Biochemist: The target is a tetratricopeptide repeat protein from Burkholderiaceae: MNEPEDMMREQRIEAISSILHALGDDNLDQAHAQIDNLIELTGLSPDHPDILVFRVLLYIQRGQAIDALHYLNELDEQHCPDLRVMCMYFLGDPFWEGLATELAENDPRPHVRESMALLLNRQPDLAMSGMSGALA

The starting minibinder is: FRFPGFPPRTARRLRRYFRRFARRLRRRYPRFPPRQLRAALRAIGRQVRRAALLLSGKVTEEEADAIVAAEEEE

In silico complex, binder last:
Amino acid sequence: MNEPEDMMREQRIEAISSILHALGDDNLDQAHAQIDNLIELTGLSPDHPDILVFRVLLYIQRGQAIDALHYLNELDEQHCPDLRVMCMYFLGDPFWEGLATELAENDPRPHVRESMALLLNRQPDLAMSGMSGALA
Amino acid sequence: FRFPGFPPRTARRLRRYFRRFARRLRRRYPRFPPRQLRAALRAIGRQVRRAALLLSGKVTEEEADAIVAAEEEE
């Protein structure tokens, strides 16, 4: 018997899967609809960082990274700086690398530092990466 | 490319869909150096896996970060 929490989790997982499917198919209406569905299922803000990941990817895939960047610039600068730099990267903005470097070295959030390190084409330190907590 | 905590059929679909997204991105940005696009796709893939884990309600931020870090090399 499925518990209500298990059904809710399954619905969120299916919405996530549908978003990626729609992005892969370049089905913009479906991607928007499933992002809205996920927002409803989670109760999160449309500006929640994890929701924005999918919204920004939609814009980048369309070649509309400039629109995503303009939207992100109206949010608090500290909100999703990694997504901002990602948009700049695809736009070819010459300042992306300096900003990514600053974030990779100084941002207090591990996921921001690590995503910026990957964007900079830095391999995680073999000791650190292979560690996943083993050598530290 | 893994989605721990997701049903195996769903995880395979997510990997397939992400690969299709990656191919579309390469067609959208054909003059983008392949090494730079691969770096972007690695960063994007990390963010997508983390977001999916958190939004599914299965894990905490610390757990998601640890899981994604452990699967870094695809």

Structural biologist: Every structure here, and every verdict on whether binding rises, falls or holds steady, is computed rather than measured.

Biochemist: What do Arg42Ala, Gln47Tyr and Arg50Leu do to the binder?

Structural biologist: The variant ranks worse than the starting design, our template. All three sit in helix 2, with position 42 at the fringe of the interface. Tyr47 keeps the hydrogen bond to the target's Asp82 and adds packing on Leu83 and Met86. Leu50, however, loses arginine's salt bridge to target Asp50 and hydrogen bond to His111, which may outweigh that gain.

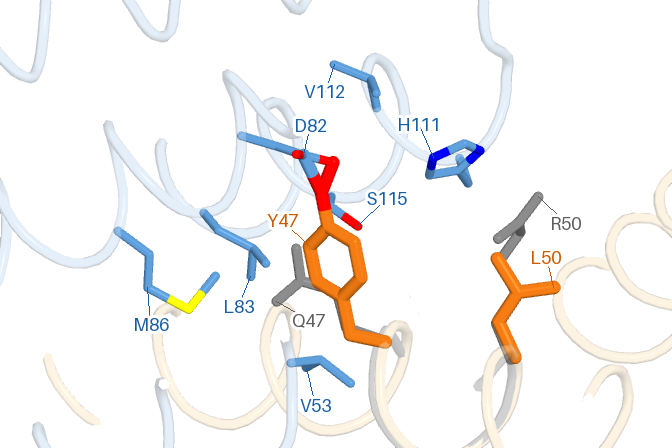
Gln47Tyr and Arg50Leu near Asp82, Met86 and His111, with old side chains gray, new ones orange and target residues blue. Here and below, any dashes link polar atoms that lie close in one sampled model; the text counts only contacts that most of the models share.

Biochemist: How about Phe32Tyr, Arg42His, Ala51Pro and Ala52Ile?

Structural biologist: Predicted binding is far weaker, and the pose shifts. Ala51 nestles against the target's Asp50, Val53 and Phe54, whereas proline keeps only Asp50 and probably distorts helix 2. Ile52 reaches target Phe54 and Tyr32 hydrogen-bonds to the backbone of Phe90, but neither rescues the combination.

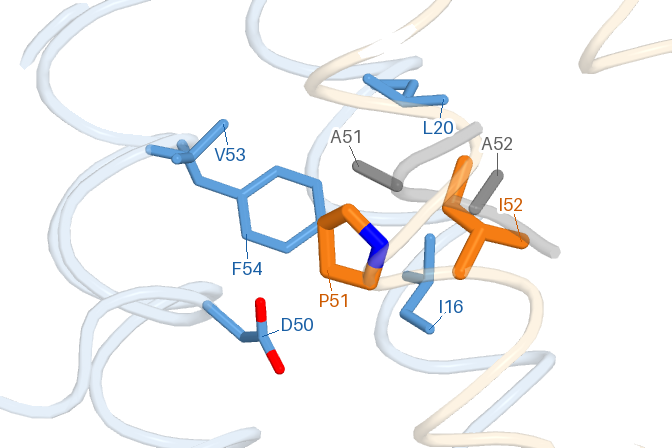
Ala51Pro and Ala52Ile beside target Ile16, Asp50, Val53 and Phe54.

Biochemist: And Phe6Tyr, Arg24Ile and Arg46Glu?

Structural biologist: They underperform badly in silico. Arg24, in helix 1, hydrogen-bonds to the backbone of target Gly24 and lies against Asp25 and Asp26; isoleucine touches only Gln61. Glu46 loses the salt bridge to target Glu114, while Tyr6 still packs on Ile13. Removing positive charge near acidic residues is a plausible cause.

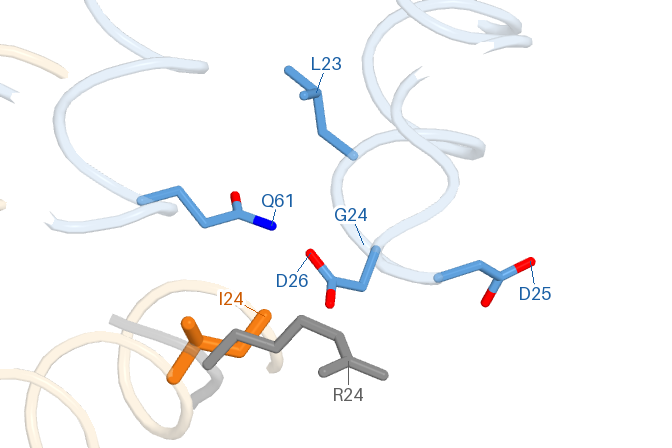
Arg24Ile near target Gly24, Asp25, Asp26 and Gln61.

Biochemist: What happens with Arg24His, Gln47Thr, Leu55Phe and Glu72Tyr?

Structural biologist: This is expected to be a much weaker binder, with a shifted pose. His24 drops the hydrogen bond to target Gly24, and Thr47 the one to Asp82. Phe55 extends leucine's contacts to the target's Ile16, Leu38, Thr42 and Leu44, and Tyr72 hydrogen-bonds to Glu114, so extra contacts alone do not ensure a better rank.

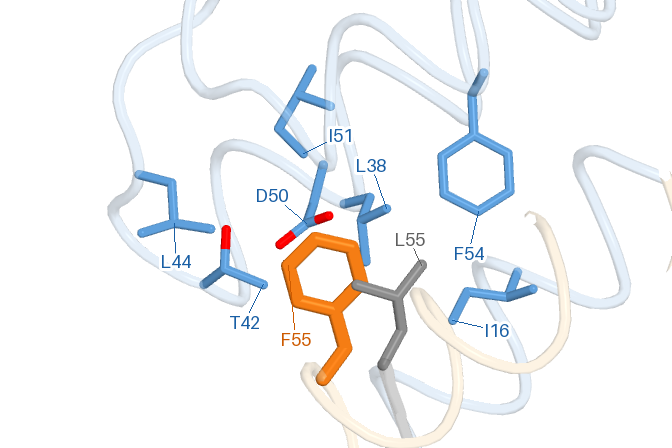
Leu55Phe among target Ile16, Leu38, Leu44, Ile51 and Phe54.

Biochemist: Take Arg28Lys, Tyr29Ile, Gln36Leu and Arg42Tyr.

Structural biologist: That variant ranks far worse. Arg28 and Tyr29, where helix 1 gives way to a loop, hydrogen-bond to the backbone of target Gln61 and Ile60, respectively. Their replacements hardly reach the target, and losing those anchors may outweigh the new packing of Leu36 on target Leu119 and Tyr42 on Leu118.

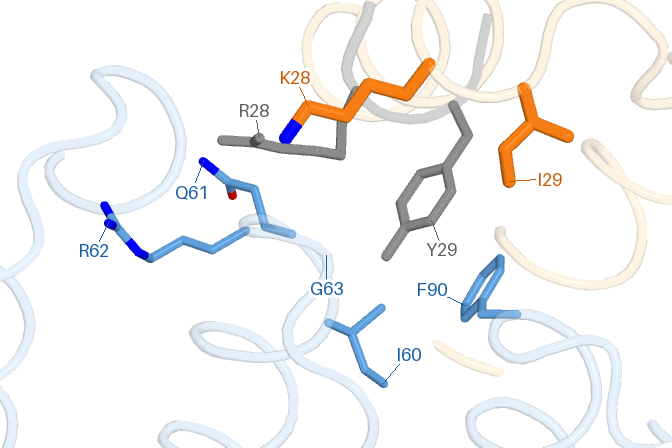
Arg28Lys and Tyr29Ile near target Ile60, Gln61, Arg62 and Phe90.

Biochemist: What about Pro7Ile, Ala39Met and Ala51Lys?

Structural biologist: Predicted binding drops sharply. Ile7 makes no lasting contact, and Met39 keeps alanine's partners. Lys51 forms a salt bridge with target Asp50 but loses Phe54. Together with the proline result, this suggests that position 51 needs a small, helix-friendly residue.

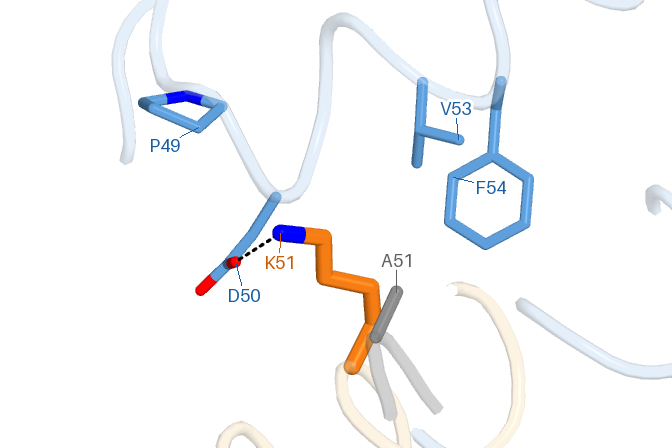
Ala51Lys beside target Asp50, Val53 and Phe54.

Biochemist: And Gly45Asp alone?

Structural biologist: It ranks better and becomes the template. Neither residue makes steady contact with the target, so there is no direct explanation. Replacing flexible glycine might stabilize helix 2. Elsewhere, binder Arg9 gains a salt bridge to target Glu14, and binder Thr10 a hydrogen bond to Ser17.

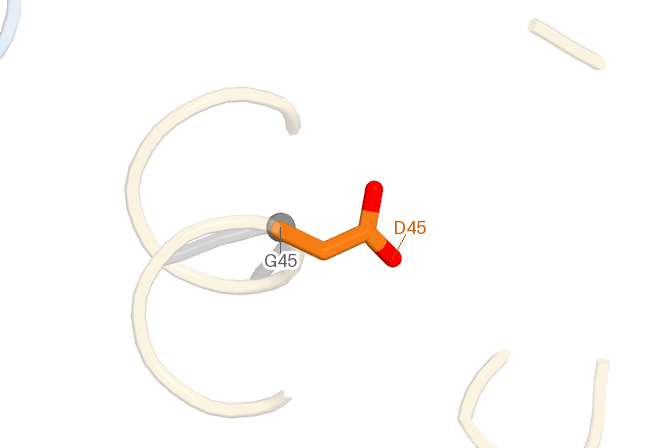
Gly45Asp, with no target residue close enough to draw.

Biochemist: How do Tyr29Phe, Leu55Ala and Glu72Asp fare?

Structural biologist: They fall far short of the new template in silico. Phe29 packs on the target's Ile60 and Phe90, and Asp72 stays clear of the target. Ala55, late in helix 2, makes a backbone hydrogen bond to target Arg12 but gives up leucine's packing on Asp50, Ile51 and Phe54, probably leaving a hydrophobic patch uncovered.

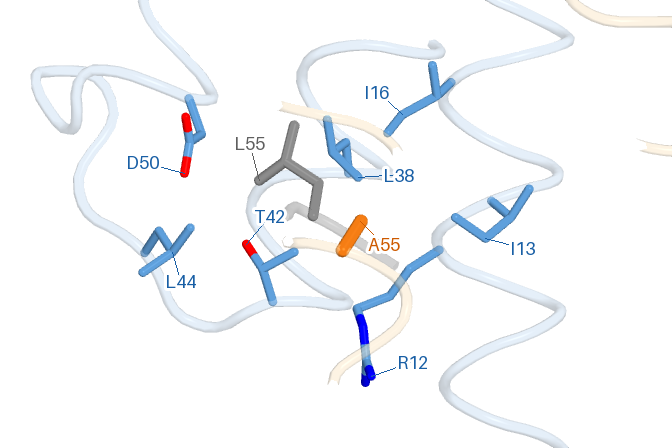
Leu55Ala near target Arg12, Ile16 and Asp50.

Biochemist: What of Phe21Asn, Arg24Gln, Arg50Ser and Glu72Arg?

Structural biologist: Predicted binding is much weaker. Asn21 trades packing on the target's Ile60, Gln61 and Phe90 for a hydrogen bond to Gln61. Gln24 keeps its hydrogen bonds to the target backbone but loses a salt bridge to Asp26. Ser50 and Arg72 make no steady contact. With both hydrophobic and charged contacts gone, the blame cannot be assigned.

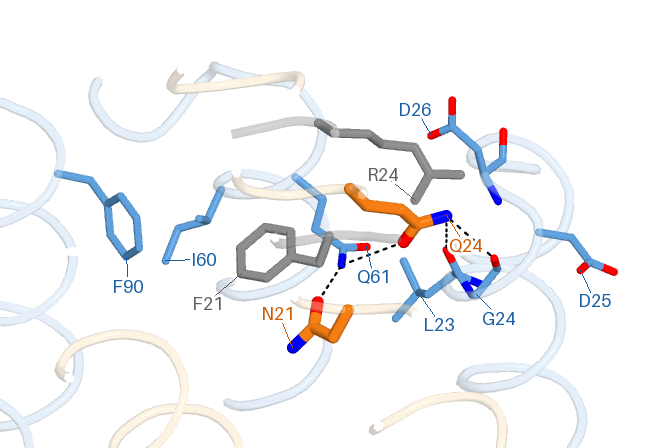
Arg24Gln and Phe21Asn near target Gly24, Asp26, Ile60 and Gln61.

Biochemist: And Glu72Ile by itself?

Structural biologist: It ranks about the same, so the template stays. Glu72, in helix 3, lies near the like-charged target Glu114, while isoleucine has no steady partner. Any repulsion there seems to matter little.

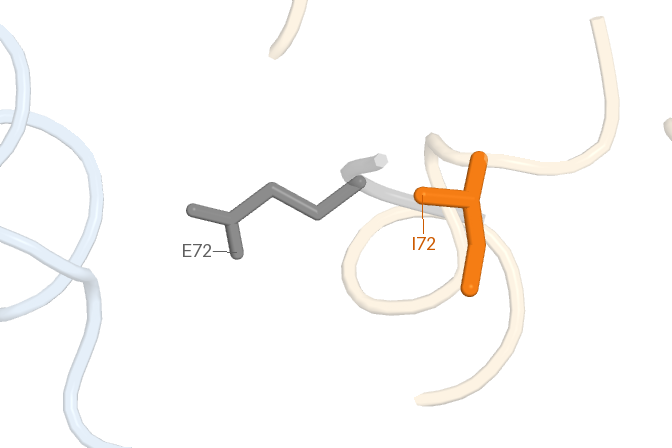
Glu72Ile, with the old binder overlaid on the new pose and no target residue near enough to draw.

Biochemist: What comes of Phe6Leu, Gln47Ile and Leu55Ser?

Structural biologist: The variant is expected to be a weaker binder. Leu6, in the opening loop, keeps target Ile13 but loses Ile16. Ile47 exchanges the Asp82 hydrogen bond for packing on target Val53 and Leu83. Ser55, small and polar, loses leucine's packing just as alanine does, which may be the main cost.

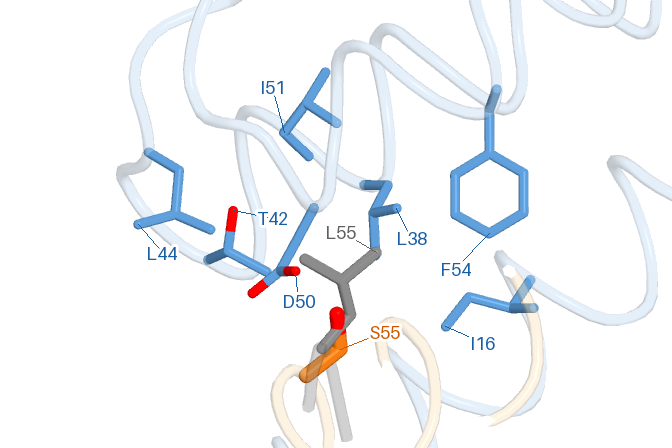
Leu55Ser near target Asp50, Ile51 and Phe54.

Biochemist: Consider Tyr17Arg, Ala43Leu, Gln47Met and Glu72Asp.

Structural biologist: This set outperforms the template in silico and replaces it. In helix 1, Tyr17 contacts the target's Leu23, Gly24, Leu57 and Gln61; arginine instead hydrogen-bonds to Ser17 and lies along Leu20 and His21. Met47 gives up the Asp82 hydrogen bond but packs on target Val53, Asp82, Leu83 and Met86, a largely hydrophobic site that may suit its flexible chain. Leu43 adds target Met86 and Ser115, and Asp72 only grazes Leu118. No single substitution can claim the credit.

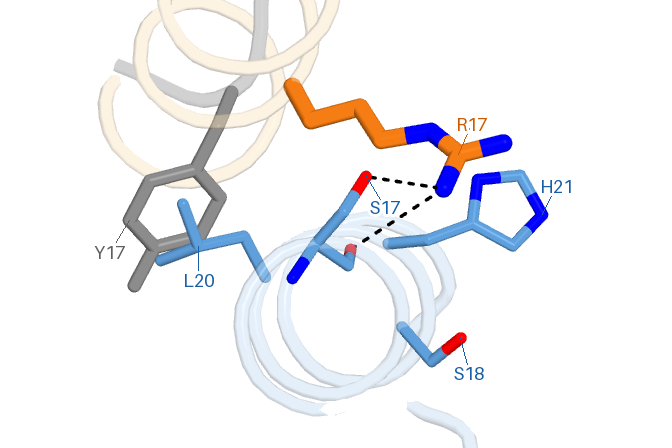
Tyr17Arg beside target Ser17, Leu20 and His21, with the old binder overlaid on the new pose.

Biochemist: How about Arg13Lys, Arg17Tyr, Arg20Lys and Arg50Thr?

Structural biologist: The result ranks worse. The lysines preserve the salt bridges to target Glu14 and Asp25, but Lys13 and Tyr17 both lack the arginines' hydrogen bonds to Ser17. Thr50 loses hold of target Asp50 and His111. Arginine's reach and multiple hydrogen-bond donors may be what these sites favor.

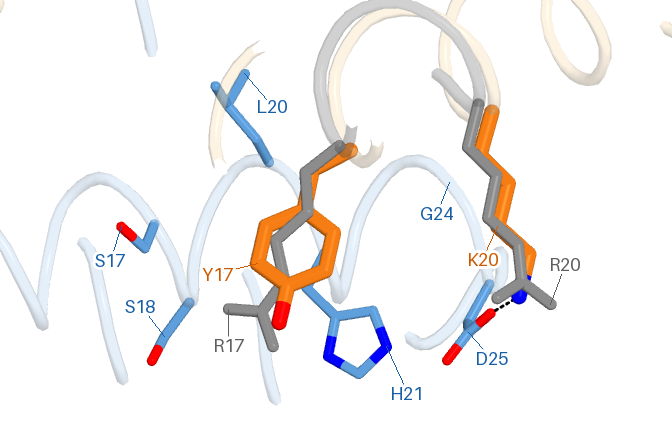
Arg17Tyr and Arg20Lys near target Ser17, His21 and Asp25.

Biochemist: And Gln36Glu, Val48Ala and Leu55Glu?

Structural biologist: Predicted binding is far weaker. Glu36 keeps its contacts with target Tyr89, but Ala48 no longer reaches Leu20 and Phe54. Glu55 swaps packing on the target's Ile16, Asp50 and Ile51 for a salt bridge to Arg12, apparently poor compensation for the hydrophobic contacts lost along helix 2.

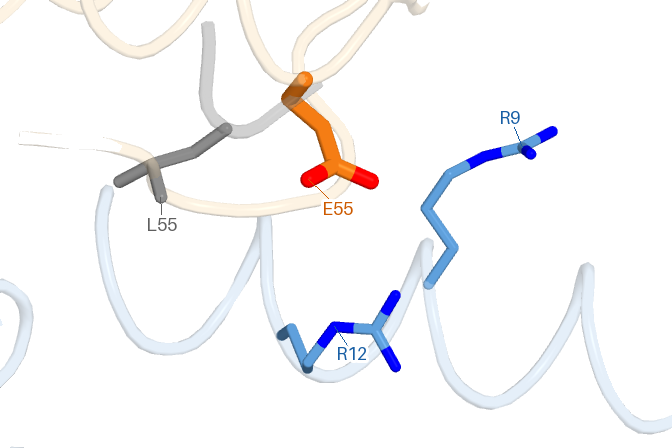
Leu55Glu near target Arg9 and Arg12, with the old binder overlaid on the new pose.

Biochemist: What do Phe21Val, Leu43Ala and Glu73Ala give?

Structural biologist: They rank better and are carried forward as the template. Val21 keeps the target's Leu23 and Leu57 and trades Gln61 for Leu20, so a compact hydrophobe seems sufficient. Restored Ala43 touches only target Leu119, while binder Met47 picks up Ser115. Position 73 has no steady contact either way. The contacts do not show which change helps.

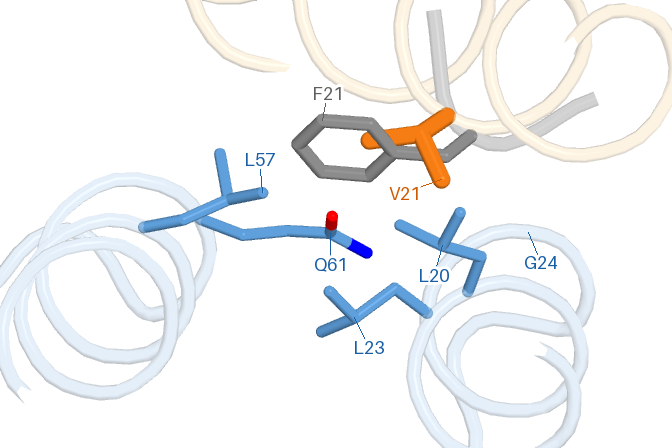
Phe21Val among target Leu20, Leu23, Leu57 and Gln61.

Biochemist: And Phe32Tyr, Met47Thr and Arg50Gln?

Structural biologist: This variant underperforms in silico. Tyr32 again hydrogen-bonds to the backbone of target Phe90, but Thr47 retains only Val53, probably being too short to fill methionine's site. Gln50 rests on target His111 without arginine's hydrogen bond.

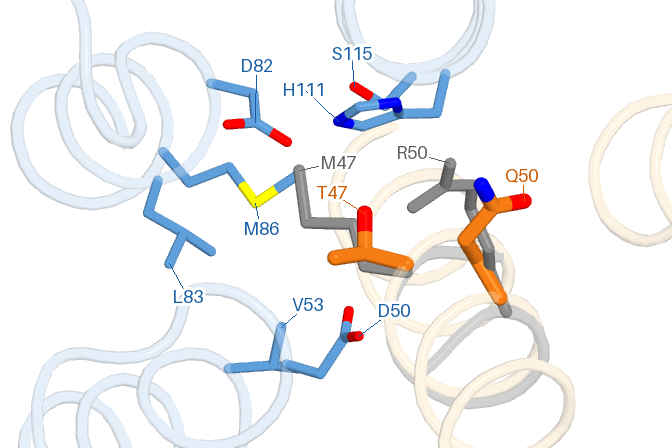
Met47Thr and Arg50Gln near target Val53, Asp82, Met86 and His111.

Biochemist: Which design comes out best overall?

Structural biologist: The one carrying Tyr17Arg, Phe21Val, Gly45Asp, Gln47Met, Glu72Asp and Glu73Ala. It ranks far better than the start, and its interface is predicted with confidence. Its sequence is: FRFPGFPPRTARRLRRRFRRVARRLRRRYPRFPPRQLRAALRAIDRMVRRAALLLSGKVTEEEADAIVAAEDAE

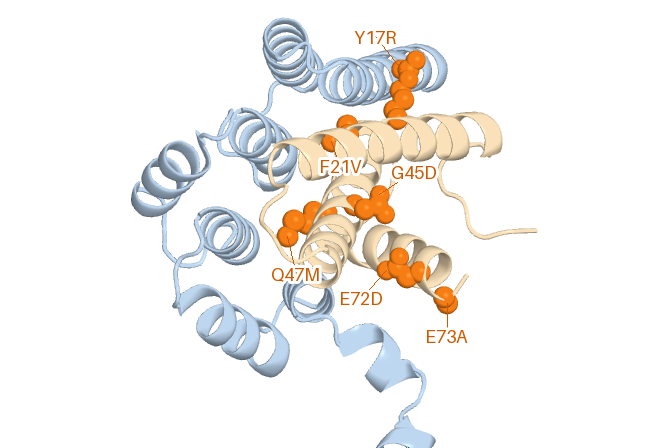
The final complex, with the target pale blue, the binder pale orange and side chains that differ from the start as orange spheres.

Biochemist: So what does this target want from a binder?

Structural biologist: The predictions favor two helices with a hydrophobic center and arginines around it. Binder Val21, Ile44, Met47, Val48 and Leu55 cover the target's Leu20, Ile51, Val53, Phe54, Leu57 and Met86, while Tyr29, Phe32 and Leu37 gather around target Phe90. Position 47 seems to suit a long, flexible hydrophobe, 55 leucine and 51 alanine.

Binder arginines 13, 17, 20 and 24 meet the target's Glu14, Ser17, Asp25 and Asp26, and Arg46 and Arg50 meet its Glu114 and His111. Away from the interface, aspartate is favored over glycine at binder position 45.

The predictions argue against replacing Arg24 or Arg50, putting proline or lysine at 51, shrinking Val48, or making 21 or 55 polar. Those substitutions all come in combinations, so each warning is an inference.